Target, a bacterial glutaredoxin: MSTTHEKIDQIVKGHPVVLFMKGTAQFPMCGFSGRAIQILKACGVDKPHTVNVLEDDEIRQGIKDYANWPTIPQLYVKGEFIGGSDIMMEMYQSGELQPLLAA

Starting binder, a nanobody (VHH): QVQLVESGGGLVQPGRSLRLSCAASGYTGVLARMAWYRQAPGKQRELVASILVNGYTKYADSVKGRFTISRDNGKNTVYLQMNSLKPEDTAVYYCNVLSSSYWGQGTQVTVSS

A model of the two together, with the target as the first chain:
């Protein structure tokens, strides 16, 4: 298991809500990351733990391998991979994302 | 490349039961959401039931009390126990995981006298 894998594992298990994204919550650097932040805000999660992958190329590449998911952003809740921007939108619209985040 | 295989459909009389299964392969983690949808002729596909990795379940009102969704996280397999079947439950039932992009081929359920 790589050192990058261990770092990612510690991050996702160390916080109840983790979003790997391009940019920051205040200044998202892509539309998909911006949407993910807005969905979390709409679900009442105003200050998720965010990881800006543009600041760390090893994390950026490693997160894609960690969940076997090819794109950014990536949402983790209580250590479990939930999905990216499209999955978050679908789960938000269906009313399923909110109880996952509250629990 | 997630692959989904549904099974357990068939022709049954009203009041009888069926159990649907869907096995997901090609994904090494635990799937956050697994769901059953159905589509009757001439109607839009609708959610029947969903189950999240934390155990939270959601059911369409029309199936509450009759259908039970469950999952085996070790096998990435979702089940739908359908009791007290009615003619209105006749549809193709689809397994869905992760997002609207990952669907099975569907299994026909026909409830008829």
């Amino acid at each position: 298991m790589s050192t990058t894998h261990e770092k990612i594992d510690q991050i996702v298990k160390g916080h109840p809500v983790v979003l790997f994204m391009k940019g920051t919550a205040q200044f998202p650097m892509c539309g998909f990351s911006g949407r993910a932040i807005q969905i979390l805000k709409a679900c009442g999660v105003d200050k998720p733990h965010t990881v800006n992958v543009l600041e760390d190329d090893e994390i950026r590449q490693g997160i894609k391998d960690y969940a076997n998911w090819p794109t950014i952003p990536q949402l983790y809740v209580k250590g479990e991979f939930i999905g990216g921007s499209d999955i978050m939108m679908e789960m938000y619209q269906s009313g399923e994302l909110q109880p996952l985040l509250a629990a | 490349q997630v692959q989904l295989v549904e099974s357990g459909g068939g022709l049954v009389q009203p009041g009888r039961s069926l159990r649907l299964s869907c096995a997901a392969s090609g994904y090494t983690g635990v799937l956050a959401r697994m769901a059953w949808y159905r589509q009757a002729p001439g109607k839009q596909r609708e959610l029947v039931a969903s189950i999240l990795v934390n155990g939270y379940t959601k059911y369409a009102d029309s199936v509450k009390g009759r259908f039970t969704i469950s999952r085996d996280n070790g096998k990435n397999t979702v089940y739908l126990q359908m009791n007290s079947l009615k003619p209105e439950d006749t549809a193709v039932y689809y397994c869905n995981v992760l997002s609207s992009s990952y669907w099975g081929q569907g299994t026909q359920v026909t409830v008829s006298s």

The starting nanobody covered a hydrophobic stretch of the target made of Trp69 in a loop, Ile82 on a strand, and the helical residues Ile87, Met91, Pro99 and Leu100. Target Glu80, Glu90 and Glu96 added negative charge to the site. Residues are numbered sequentially along each chain, not by an antibody scheme. All structures and binding effects described here were computed, not measured.

## Mutant 1

Swapping in Ala32Ile + Arg33Trp + Asn54Met + Ser99His gave a weaker predicted binder than the starting design. Binder Arg33 had formed a salt bridge with target Glu96 and lain against Met91, while binder Ala32, Asn54 and Ser99 had touched target Ile82, Leu100 and Ile87, respectively. The mutant could not be placed reliably on the target. Losing a positive charge beside an acidic surface was a plausible cause, though any of the mutations could have contributed.

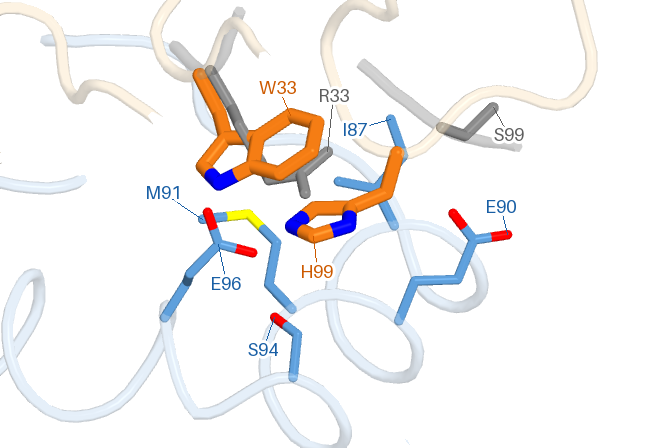
Arg33Trp + Ser99His overlaid on the earlier pose, with old side chains in gray, new ones in orange, and target residues including Ile87, Met91 and Glu96 in blue. Here and below, any dashes link polar atoms that lie close in one sampled model; only those that persist from model to model count as bonds in the text.

## Mutant 2

The predicted affinity of Val30Ile + Lys58Phe + Ser99Ala, set against the starting design, came out even. Binder position 58 traded a hydrogen bond to the backbone of target Ser94 for packing against Glu96. Ala99 touched target Ile87 as serine had, and Ile30 found no lasting partner. Elsewhere, binder Asn54 and Leu98 lost contact with target Leu100 and Ile87, so gains and losses may have cancelled. The mutations were not kept.

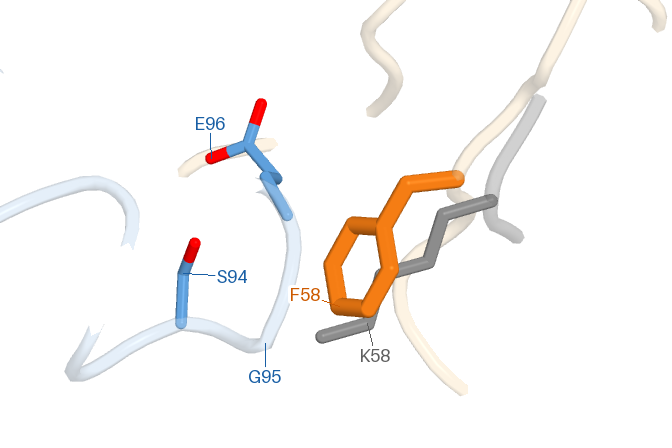
Lys58Phe beside target Ser94, Gly95 and Glu96.

## Mutant 3

With Ala32Leu + Lys58Phe + Leu98Asn, the predicted affinity rose sharply, and the binder shifted on the target. Where Ala32 had touched target Ile82, the longer Leu32 reached Trp69, Phe81 and Ile87, a hydrophobic cluster well suited to an aliphatic side chain. Phe58 gave up the lysine's hydrogen bond and lay across target Gly95, Glu96 and Pro99. Asn98 stayed on target Ile87 but left Trp69.

In the new pose, target Glu90 gained a salt bridge from binder Arg33 and a hydrogen bond from framework Tyr37, although some packing by binder Arg33, Asn54 and Tyr56 was lost. Lys58Phe had brought no net gain in mutant 2, which suggested that positions 32 and 98, or the combination, mattered. This became the best design so far.

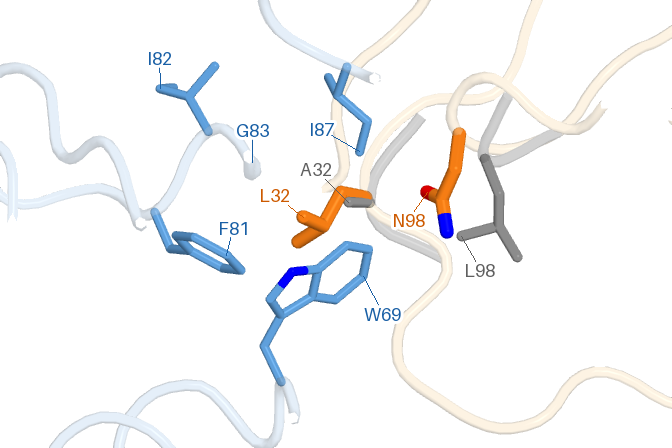
Ala32Leu + Leu98Asn near target Trp69, Phe81, Ile82 and Ile87, with the old binder overlaid on the new pose.

## Mutant 4

The binder with Leu32Ile + Asn54Ile matched the best design so far in predicted affinity. Ile32 met the same target cluster as leucine, so either isomer appeared to fit. Ile54 rested against target Glu80, which asparagine had only grazed, but target Glu90 lost its salt bridge to binder Arg33 and its contact with Ser99. Neither mutation was carried forward from this mutant.

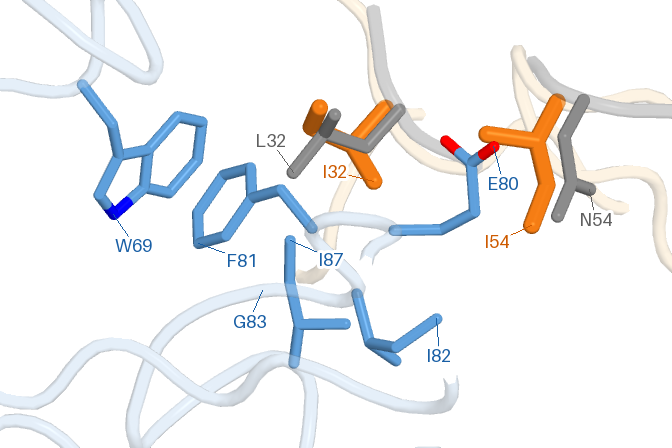
Leu32Ile + Asn54Ile with target Trp69, Glu80, Phe81 and Ile87.

## Mutant 5

Swapping in Ser50Tyr + Leu52Trp + Asn98Leu + Ser99Trp left a much weaker predicted binder with no dependable pose. Binder Ser50 had hydrogen-bonded to target Glu96, Leu52 had sat on target Met91, and Asn98 and Ser99 had both touched target Ile87. Large aromatic rings probably crowded these close contacts, and the mutant was dropped.

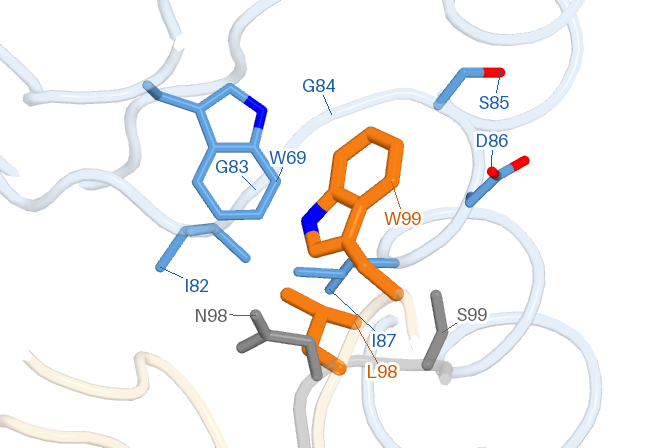
Asn98Leu + Ser99Trp overlaid on the earlier pose, near target Trp69, Asp86 and Ile87.

## Mutant 6

The computed affinity of Leu32Val + Arg33Tyr + Phe58Arg + Asn98Ile came out far behind that of the best design so far. No trustworthy complex emerged, so any explanation rested on the old contacts. Tyrosine could not replace the salt bridges from binder Arg33 to target Glu90 and Glu96, and valine may have been too short for the cluster around target Trp69. The ring covering target Gly95 and Pro99 was also gone.

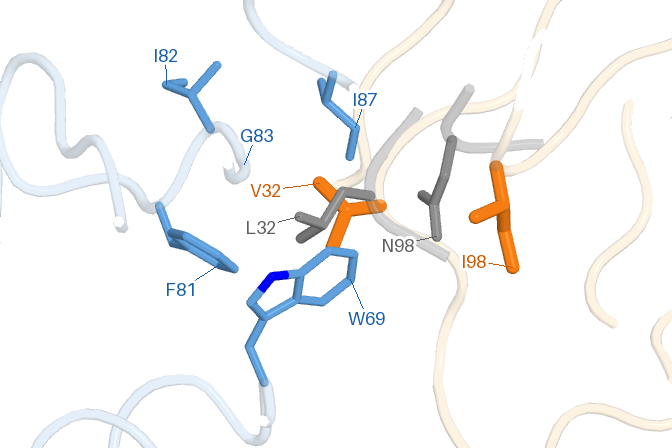
Leu32Val + Asn98Ile overlaid on the earlier pose, near target Trp69, Phe81 and Ile87.

## Mutant 7

With Val53Lys + Ser99Ala, the modelled affinity rose. Binder Ala99 kept serine's contacts with target Ile87 and Glu90, and position 53 had no stable partner before or after, so the contacts did not explain the gain. Alanine may have suited the nonpolar Ile87 better, or lysine may have added distant attraction to the acidic site. Both mutations were carried forward.

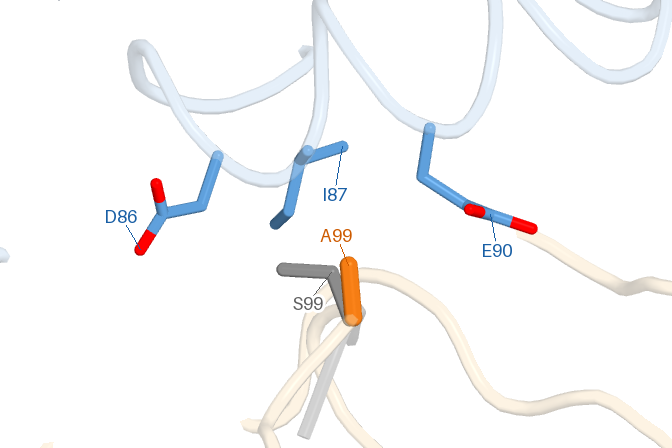
Ser99Ala beside target Asp86, Ile87 and Glu90.

## Mutant 8

The binder with Leu32Ile + Ser50Gln + Asn98Ser was predicted to underperform the best design so far by a wide margin, and its placement was uncertain. Ile32 had been tolerated in mutant 4, which pointed toward the other mutations. Glutamine may have been too long to reproduce the hydrogen bond from binder Ser50 to target Glu96, and serine too small to replace Asn98, which by now touched both target Trp69 and Ile87.

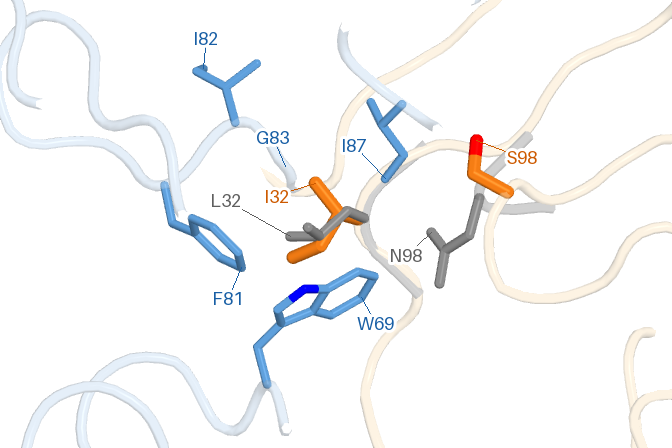
Leu32Ile + Asn98Ser overlaid on the earlier pose, near target Trp69, Phe81 and Ile87.

## Mutant 9

Introducing Val30Asn + Leu52Tyr + Phe58Gln + Asn98Met made the predicted binding much weaker and left the pose unresolved. Polar amides replaced binder Val30, which had leaned on target Trp69, and Phe58, which had covered target Gly95 and Glu96. Larger side chains also arrived beside target Met91 and Ile87. Lost nonpolar packing and new crowding were both possible and could not be separated.

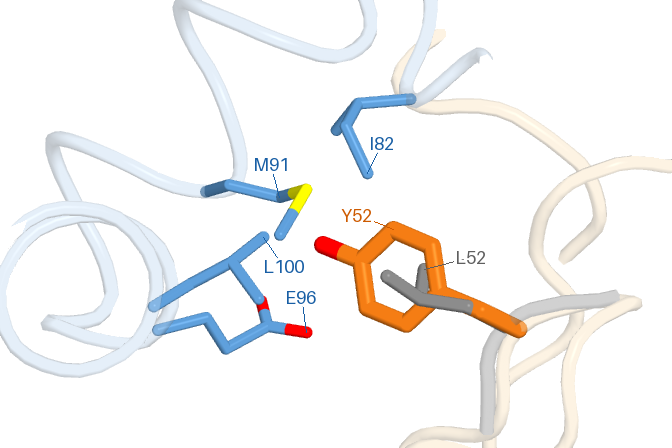
Leu52Tyr overlaid on the earlier pose, near target Ile82, Met91, Glu96 and Leu100.

## Mutant 10

Set against the best design so far, Leu32Met + Phe58Leu + Asn98Val + Ala99Leu came out far behind in predicted affinity, with no clear binding mode. Binder positions 32, 98 and 99 had all converged on target Ile87, and reshaping them together may have spoiled the fit. Every new side chain was hydrophobic, so nonpolar character alone was apparently not enough.

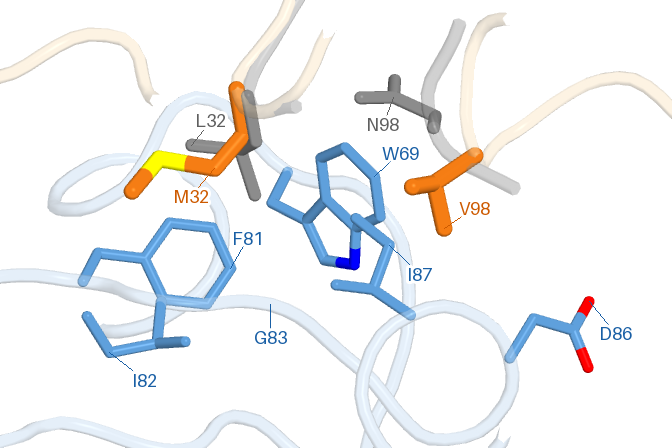
Leu32Met + Asn98Val overlaid on the earlier pose, near target Trp69, Phe81 and Ile87.

## Mutant 11

With Gly29Arg + Asn98Asp, the predicted affinity stayed where it was. Binder Gly29 had only brushed target Asn68, whereas Arg29 lay against target Trp69. Asp98 kept the contact with target Ile87 but lost Trp69. Aspartate closely resembles asparagine in size and shape, which may be why it was tolerated. The mutations were not kept.

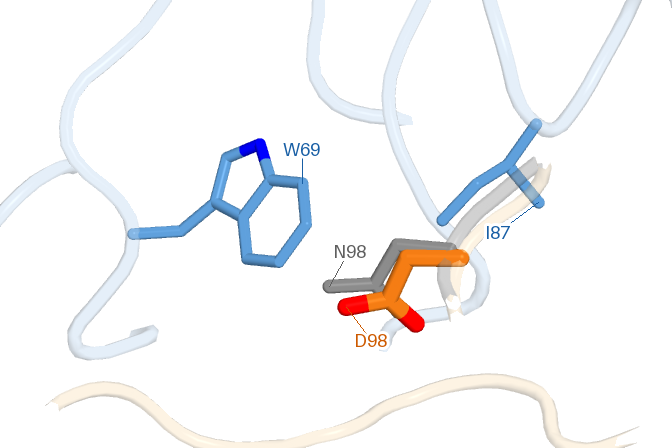
Asn98Asp with target Trp69 and Ile87.

## Mutant 12

The binder with Leu32Arg + Ser50Asn fell far short of the best design so far in computed affinity and had no convincing pose. Arginine put a charge where binder Leu32 had nestled among target Trp69, Phe81 and Ile87, and burying a charge without a partner is usually costly. Asn50 may also have disturbed the hydrogen bond to target Glu96.

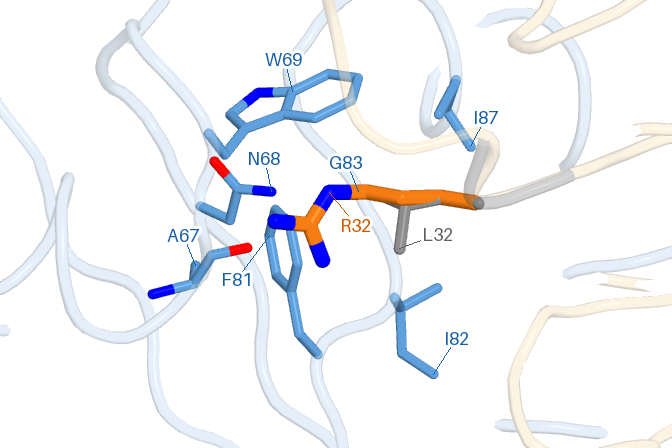
Leu32Arg overlaid on the earlier pose, near target Asn68, Trp69, Phe81 and Ile87.

## Mutant 13

Swapping in Gly29Thr + Val30Met + Leu32Phe + Ser50His produced a much weaker predicted binder whose contacts could not be assigned reliably. Binder Val30 and Leu32 had both touched target Trp69, and enlarging them together may have overfilled that space. As in mutants 5, 8 and 12, a larger residue also displaced the serine facing target Glu96.

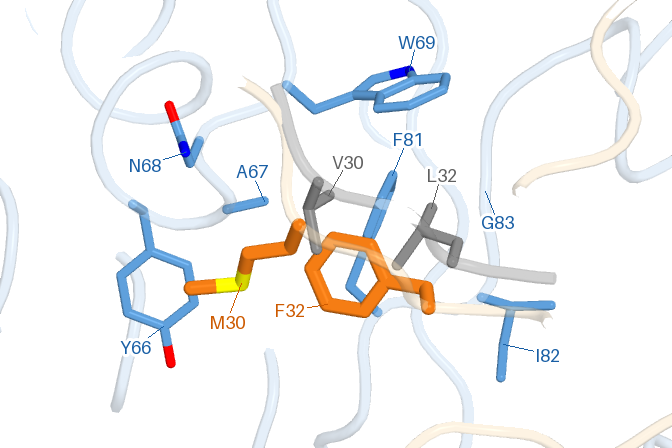
Val30Met + Leu32Phe with target Asn68, Trp69 and Phe81.

## Mutant 14

The modelled affinity of Leu52Tyr + Asn98Leu + Ala99Ser came out far behind that of the best design so far, with no well-defined complex. Leu98 and Ser99 restored starting residues next to target Ile87, so both had been workable in the original pose. Tyrosine may have been too bulky against target Met91, or Leu98 may have competed with binder Leu32 for target Trp69 and Ile87.

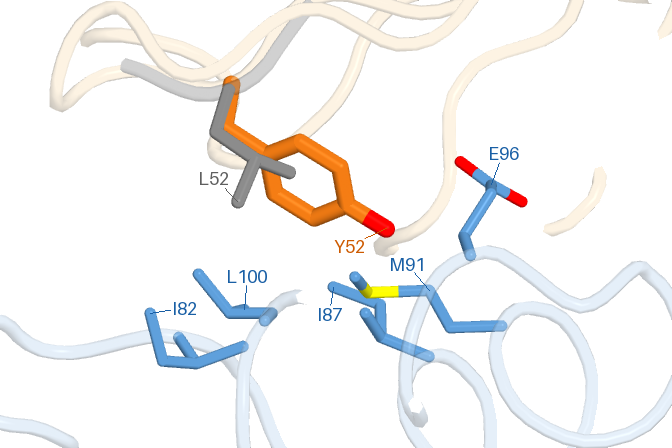
Leu52Tyr overlaid on the earlier pose, near target Ile87, Met91, Glu96 and Leu100.

## Mutant 15

With Val30Ile + Leu31Ile + Asn54Ile + Tyr56Phe, the predicted affinity rose. Binder Phe56 kept tyrosine's contact with target Leu100 and added Pro99, a nonpolar surface suited to a ring without a hydroxyl. Ile54 turned a glancing contact with target Glu80 into packing. Binder position 30 moved from target Trp69 to Asn68, and position 31 still had no consistent partner. Better packing around the edge of the site was a likely reason, though no mutation was isolated. All were carried forward.

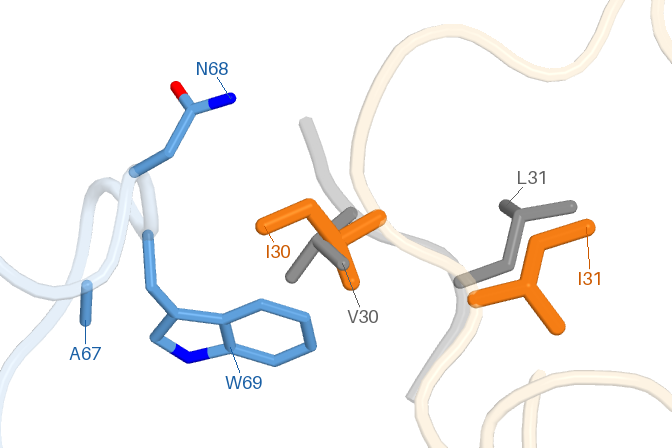
Val30Ile + Leu31Ile near target Ala67, Asn68 and Trp69.

## Mutant 16

The binder with Leu52Ile + Phe58Tyr was predicted to underperform the best design so far. Ile52 kept target Met91 and added Leu100. Tyr58 stayed on target Gly95 and Glu96 and hydrogen-bonded to the Ser94 backbone, but lost Pro99. The contacts did not clearly explain the drop, although the new hydrogen bond may not have repaid the cost of stripping water from the hydroxyl. The mutant was set aside.

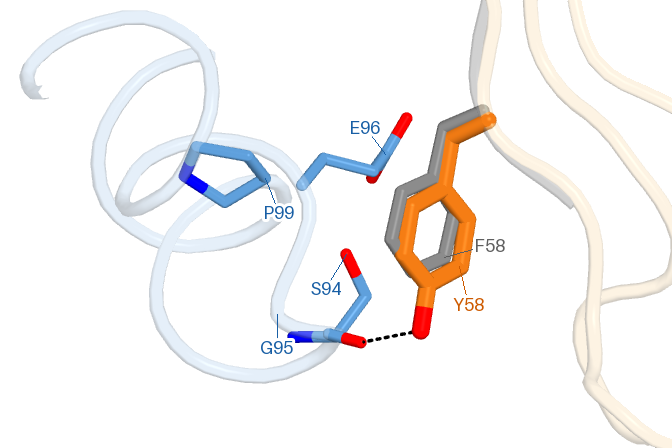
Phe58Tyr beside target Ser94, Gly95, Glu96 and Pro99.

## Final design

Mutant 15 was the best overall, with far stronger predicted binding than the start and a confidently modelled interface. It carried Val30Ile + Leu31Ile + Ala32Leu + Val53Lys + Asn54Ile + Tyr56Phe + Lys58Phe + Leu98Asn + Ser99Ala.

Final sequence: QVQLVESGGGLVQPGRSLRLSCAASGYTGIILRMAWYRQAPGKQRELVASILKIGFTFYADSVKGRFTISRDNGKNTVYLQMNSLKPEDTAVYYCNVNASSYWGQGTQVTVSS

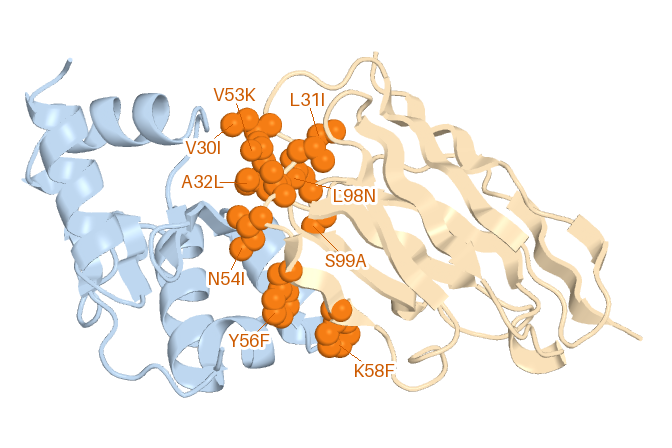
The final complex, with the target in pale blue, the binder in pale orange, and side chains that differ from the start as orange spheres.

## What the predictions favored

The predictions favored leucine or isoleucine at binder position 32, against target Trp69, Phe81 and Ile87. Beside it they favored compact residues on target Ile87: asparagine or aspartate at 98, and alanine or serine at 99. Target Glu90 and Glu96 were best served by a positive charge at binder 33 and by hydrogen bonds from binder Tyr37 and Ser50. Nonpolar side chains completed the interface, with binder Leu52 on target Met91, Ile54 on Glu80, and Phe56 and Phe58 around Pro99.

Aromatic residues in place of binder Arg33 or Leu52, larger residues at 50, bulky ones at 99, arginine or phenylalanine at 32, and hydrophobic replacements for Asn98 appeared only in mutants with weaker predicted binding. Each came with other mutations, so these are patterns to avoid rather than individually established causes.